User: The target is the antitoxin component of an Enterococcus toxin-antitoxin system, a ribbon-helix-helix domain protein: MNVKQLLVIAEQRKNITNQKLTYAENFLAAGYSAAELLADETFLELERRETQLIAERNAIFYEEVSHN

The starting minibinder is: SSFSLSKVKKAEPKEALKVISRLSEEFKQILDPTPEETLFFATMLVKLAPPEILRKIRPEIDSLLDEVEEMLKDETDEESIEMKEKVEELKKV

This is the structural model for those sequences.
């Protein structure tokens, strides 16, 4: 059960981080600043989704560790 | 943008360092980061650090890049190959 959830989360993390990197590189290549990137709504949404996935993984991971 | 953005970035190293500090804090909170998360952070350090700072943090950047290579050492899919190529590119900057 927990293994299946971790695999799904791992795939989603991989995808969201790749989207974030591609977006950030294109954004900066277009001449926008680092400060503008951190205020950009698309980038912030990708970060929010990534943060949520990391939190979900951590919750599962800490549950598994605490049962050892 | 032909606007003098590079002049503004050099005149505002404080802003670049704030962004880097925020990204560093976010990365440090990740338990067991993925190759993609590690590569993202290394890429942003290379792209955003002022030259003087980049020189000082180059060993840390290279350590992150080595970790990405280690995590991907047995992977042969196209995406992993592209990441390994990105790692080698970033080591040369």

Where do they meet?

Reply: The site is mostly helical. The target offers a nonpolar patch including Leu21, Leu28, Ala34, Leu38 and Phe43, basic residues such as Arg13, Lys14 and Arg57, and acidic Glu25, Glu47 and Glu50. The binder covers it mainly with helices 1 and 2 and the loop between them. All structures and binding effects here are computed, not measured.

User: What happens with K9R, I30M and E79R together?

Reply: Predicted affinity decreases sharply, and no reliable pose emerges. Binder Lys9 only grazes target Ser33, while Ile30 rests on target Ile54 and Glu79 pairs with target Lys14. Arginine at 79 could turn attraction into repulsion, though this mutant cannot separate the mutations.

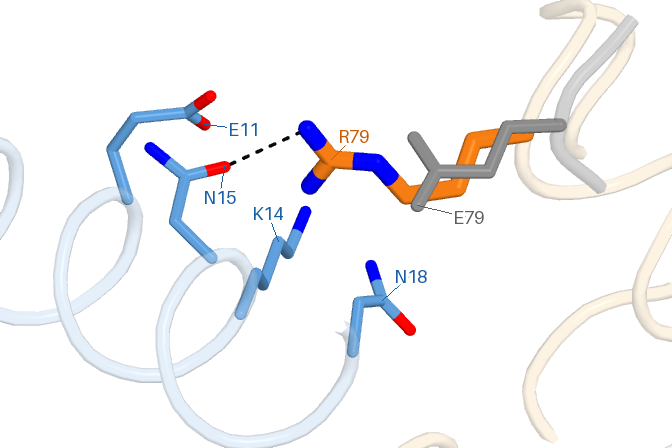
E79R near target Lys14 and Asn18, with the old side chain gray, the new one orange and target residues blue. In every panel, a dashed line is a polar contact in that particular model; some don't hold up in repeat predictions, and the text doesn't count them.

User: And V19I alone?

Reply: It is predicted to be very harmful. Binder Val19, in helix 1, sits against target Ala34 and Leu38. Isoleucine adds just one carbon, yet the complex becomes uncertain, which the contacts do not explain.

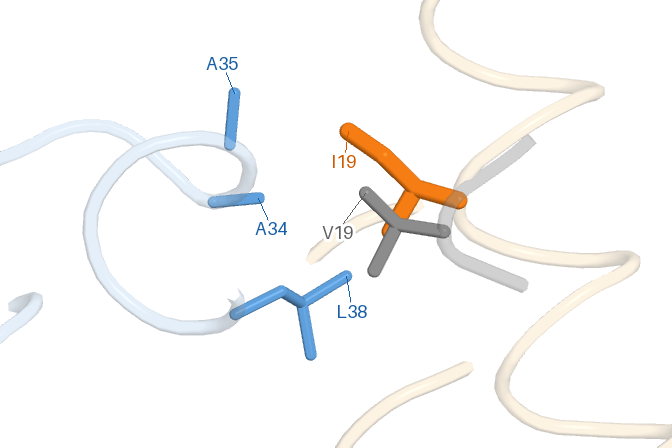
V19I beside target Ala34, Ala35 and Leu38.

User: What about E37K with K86L?

Reply: The pair is expected to hurt badly. Binder Glu37 and Lys86 form salt bridges with target Arg13 and Glu25, respectively, and neither replacement can. Lysine at 37 might relieve repulsion from target Glu50, but it would face Arg13, and no dependable pose remains.

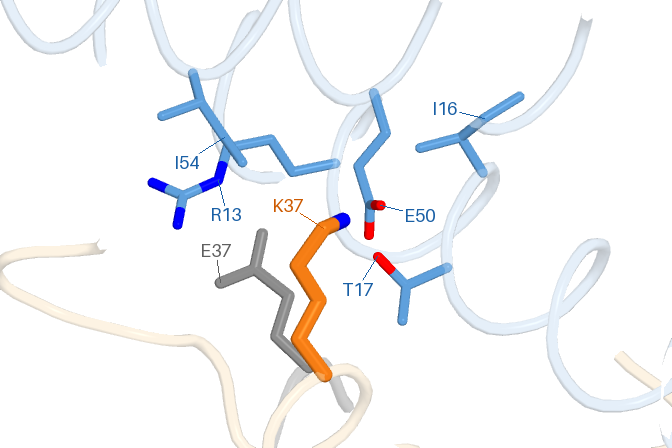
E37K, laid onto the earlier pose, near target Arg13, Thr17 and Glu50.

User: R22L and E79W?

Reply: Predicted affinity decreases greatly, leaving the binder's placement unclear. Binder Arg22 only brushes target Leu38, while tryptophan at 79 cannot keep the salt bridge to target Lys14. Either mutation could be responsible.

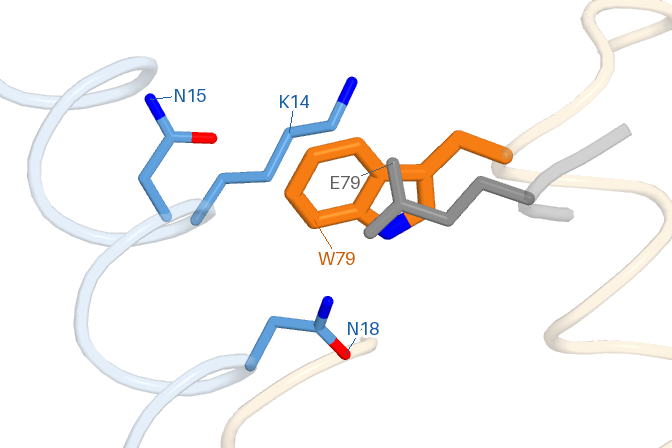
E79W near target Lys14, Asn15 and Asn18.

User: How do L23K, D32A and T34E fare?

Reply: Together they are predicted to be very harmful. Binder Leu23 and Thr34 hardly reach the target, but Asp32, in the loop, pairs with target Arg57. Losing that charge may contribute, though there is no trustworthy pose to check.

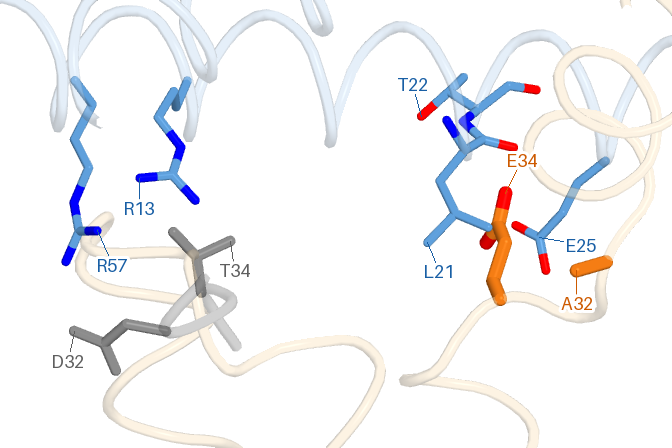
D32A and T34E, laid onto the earlier pose, with target Arg13 and Arg57.

User: What do E26R and L31P do?

Reply: Predicted affinity increases greatly, and this mutant becomes the incumbent. Binder Glu26, in helix 1, sits near the like charge of target Glu47. Arg26 instead forms salt bridges with target Glu47 and Glu50 and hydrogen bonds to Thr51 and the Glu47 backbone, despite having target Lys20 nearby.

In the loop, binder Leu31 lies against target Arg57 and Phe61, its backbone hydrogen bonding to Arg57. Pro31 rests on target Ile54 and Arg57, and its backbone bonds to Arg13. The charge reversal is a plausible source of the gain, and proline may stiffen the loop, but neither is tested alone.

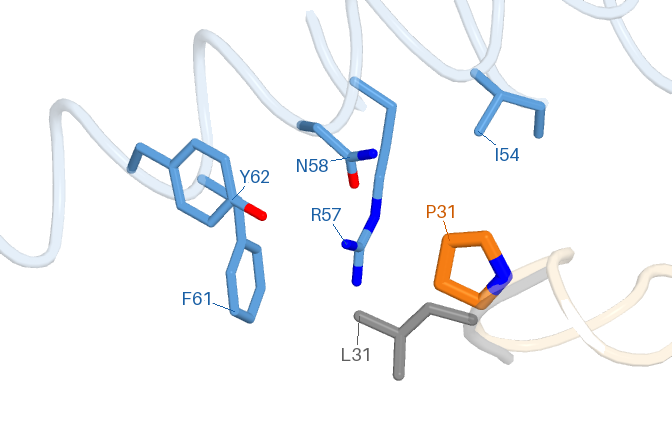
L31P near target Ile54, Arg57 and Phe61.

User: On that incumbent, what about K9F, V19T and R26M?

Reply: They are expected to hurt severely, with no convincing pose. Methionine cannot make binder Arg26's salt bridges, and threonine at 19 brings a hydroxyl to nonpolar target Ala34 and Leu38. Binder Lys9 has no stable contact to lose. The blame cannot be divided.

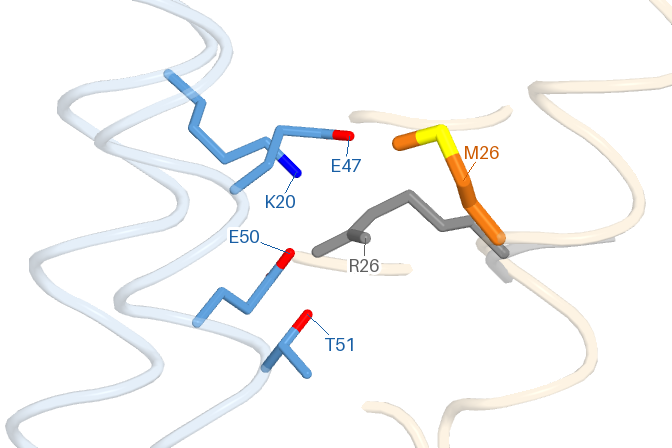
R26M near target Lys20, Glu47, Glu50 and Thr51.

User: And F40L?

Reply: Predicted affinity decreases steeply. Binder Phe40, in helix 2, nestles against target Lys20, Leu21 and Phe43. Leucine gives no settled pose, suggesting that this spot needs the ring's broad surface as well as nonpolar character.

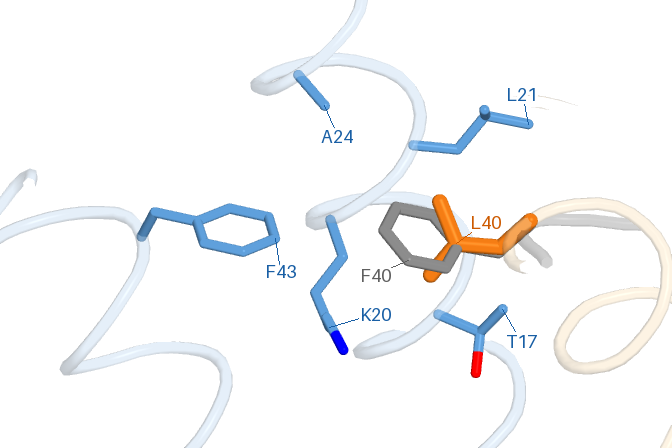
F40L among target Lys20, Leu21 and Phe43.

User: What does L23K do by itself?

Reply: It is predicted to be very harmful. Binder Leu23 only skims target Glu47, so contacts do not explain why the pose becomes unreliable. Perhaps the leucine supports the binder's own fold.

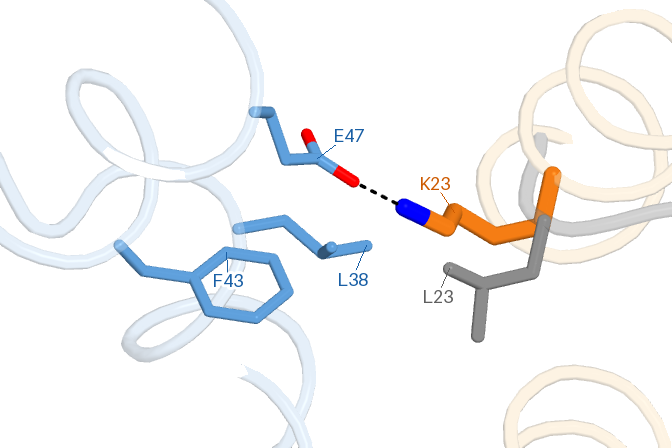
L23K near target Leu38, Phe43 and Glu47.

User: I30E with F40M?

Reply: This mutant is expected to hurt a great deal and yields no credible pose. It puts a charge where binder Ile30 meets target Ile54 and again removes the Phe40 ring. That fits the F40L result, although I30E may contribute.

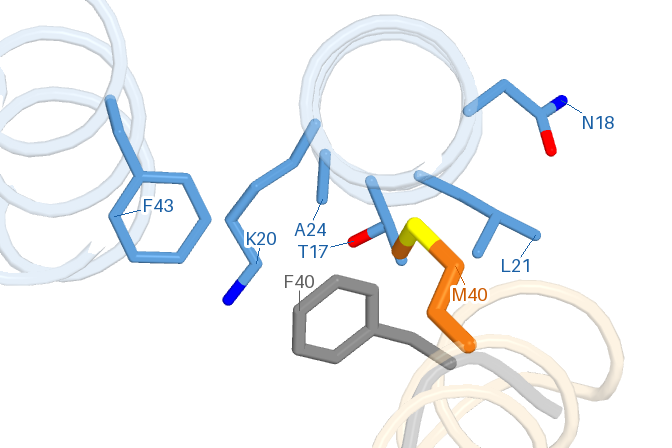
F40M, laid onto the earlier pose, near target Lys20, Leu21 and Phe43.

User: How about K10Y, R22Y and R26Q?

Reply: Predicted affinity decreases sharply, and the docking is uncertain. Binder Lys10 is peripheral, but in the incumbent both Arg22 and Arg26 pair with target Glu47. Neutral replacements probably suit this acidic patch poorly, though no mutation is isolated.

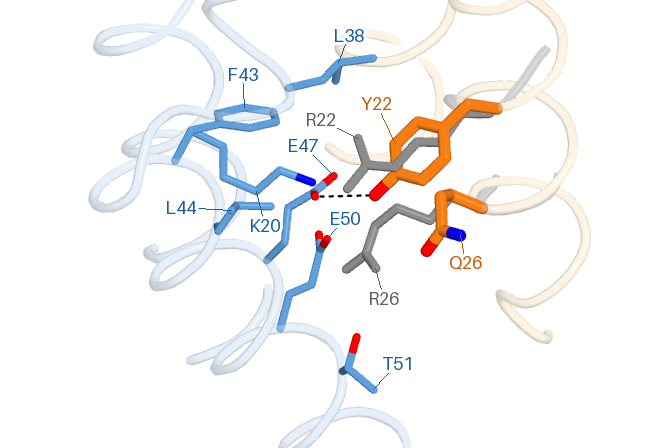
R22Y and R26Q near target Leu38, Glu47 and Glu50.

User: And E15F?

Reply: It is expected to hurt badly. Neither glutamate nor phenylalanine at this position in binder helix 1 holds a lasting target contact, so the interface offers no explanation.

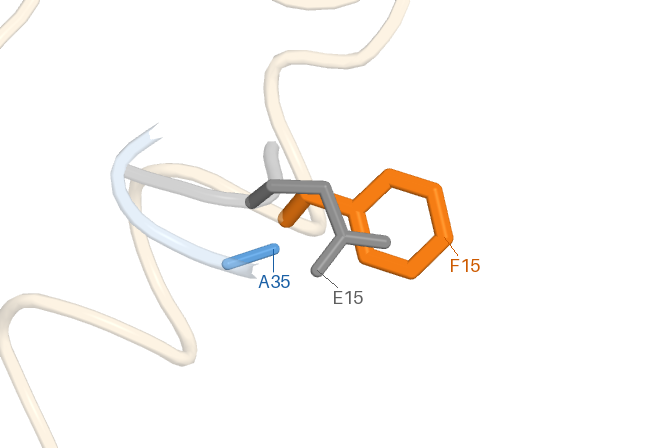
E15F with target Ala35.

User: What about K47L?

Reply: It is predicted to be helpful, and the mutant becomes the incumbent. Binder Lys47, in helix 2, lies against target Glu25 without a salt bridge. Leu47 lightly touches target Glu25 and Leu28, while binder Phe3 gains contact with Glu25. Leucine may better suit the edge of the nonpolar patch, though its own contacts are faint.

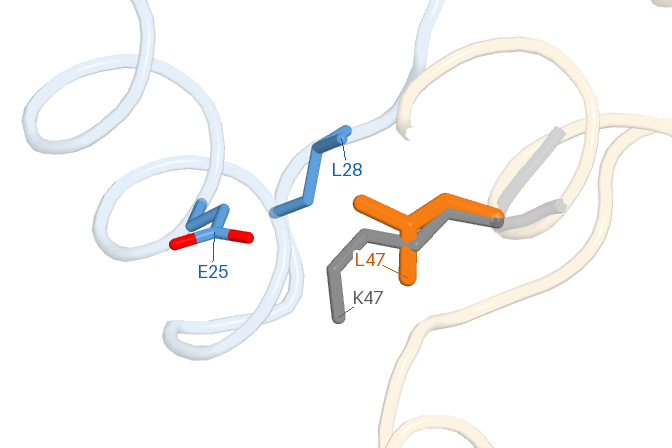
K47L beside target Glu25 and Leu28.

User: E36Q?

Reply: It is predicted to be harmless, with no clear gain, so the incumbent stays. Binder Gln36 rests on target Lys14 and Thr17 just as Glu36 does, and binder Glu79 also leans on Lys14. Shape seems to matter more than charge at 36.

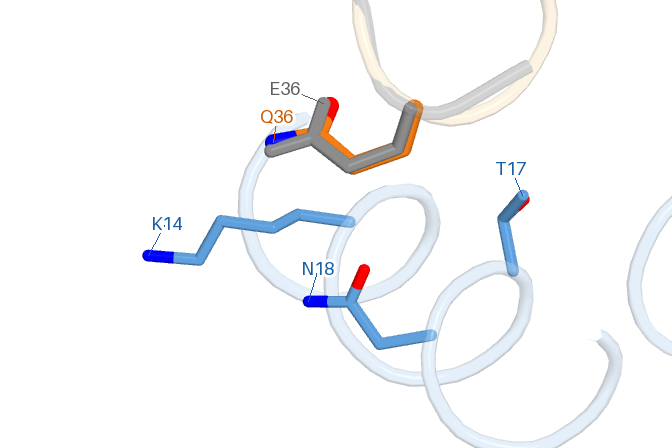
E36Q beside target Lys14 and Thr17.

User: What happens with R22N and E37W?

Reply: Predicted affinity decreases heavily, with no dependable pose. Binder Arg22 pairs with target Glu47, and binder Glu37 with target Arg13. The replacements can keep neither salt bridge, and tryptophan may also crowd target Thr17.

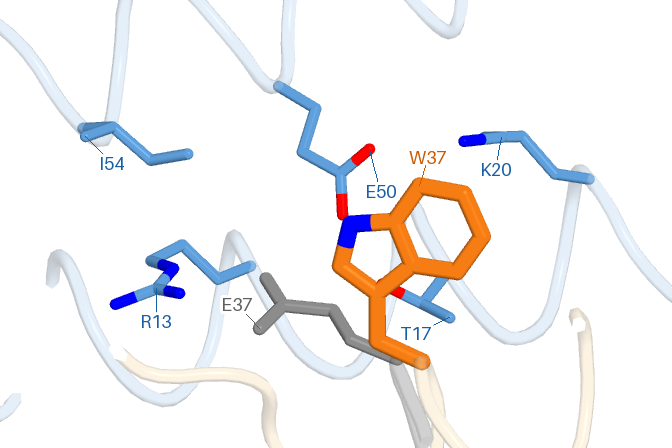
E37W near target Arg13, Thr17 and Glu50.

User: And V19W?

Reply: It is expected to hurt. Binder Trp19 keeps target Leu38 but trades Ala34 for Ala35. Binder Pro31 gains contacts with target Arg13 and Arg57, and Leu47 with target Leu28, but binder Ile30 and Leu48 lose target Ile54 and Leu28, respectively. The bulky ring may shift how the binder sits.

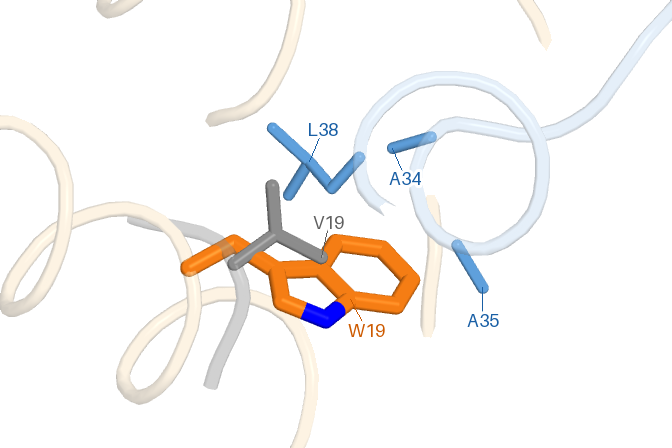
V19W beside target Ala34, Ala35 and Leu38.

User: What about V19I, T34V and L48V?

Reply: Predicted affinity increases, making this mutant the incumbent. Binder Ile19 adds target Ala35 to Ala34 and Leu38. Binder Val34 settles on target Lys14, whereas Thr34 only grazes Arg13, and binder Val48 keeps target Ala34 but releases Leu28.

Elsewhere, binder Arg22 hydrogen bonds to the backbone of target Leu38, and Pro31 engages target Arg13 and Arg57. The contact of binder Ile30 with target Ile54 and the salt bridge of binder Glu79 to target Lys14 disappear. Since V19I alone is predicted to harm the starting design, its effect appears to depend on context. The smaller Val48 might make room, but the earlier mutations could also matter.

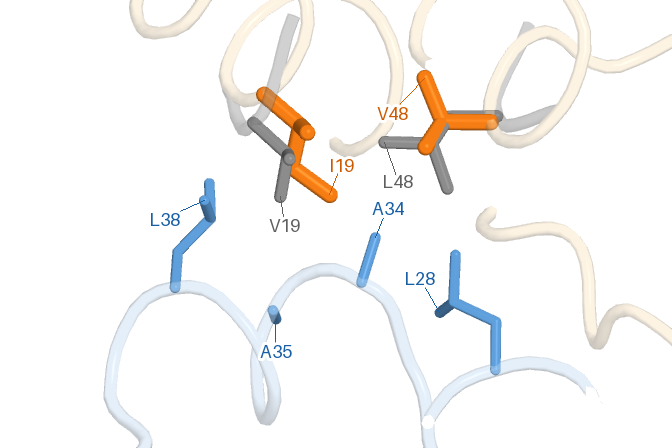
V19I and L48V near target Leu28, Ala34, Ala35 and Leu38.

User: Which design is best overall?

Reply: This last mutant, carrying V19I, E26R, L31P, T34V, K47L and L48V. Its modelled interface is confident, and its predicted affinity is far above that of the start.

Its sequence is: SSFSLSKVKKAEPKEALKIISRLSERFKQIPDPVPEETLFFATMLVLVAPPEILRKIRPEIDSLLDEVEEMLKDETDEESIEMKEKVEELKKV

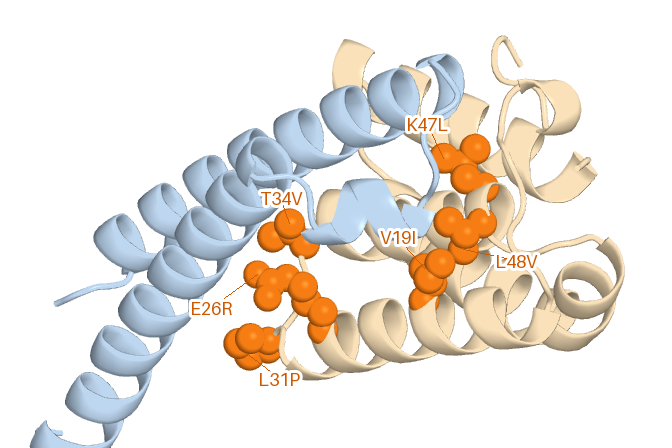
The final complex, with the target pale blue, the binder pale orange and side chains that differ from the start as orange spheres.

User: So what does this target want from a binder?

Reply: The predictions favor a nonpolar center bordered by matched charges. Binder position 40 wants phenylalanine against target Leu21 and Phe43. Moderately sized aliphatic side chains at 19, 47 and 48 cover target Leu28, Ala34 and Leu38, and the binder's Pro31 and Val34 fit against target Ile54 and Lys14, respectively.

Around that center, the predictions favor arginines at binder 22 and 26 for the acidic patch at target Glu47, acids at 32 and 37 for target Arg57 and Arg13, and lysine at 86 for target Glu25. These charge preferences rest on combined mutations, so they are less certain. Binder 36 accepts glutamate or glutamine.

The changes to avoid are removing those paired charges, shrinking Phe40 and putting tryptophan at 19. Even binder positions with little target contact call for care, since E15F and L23K are each predicted to be very harmful.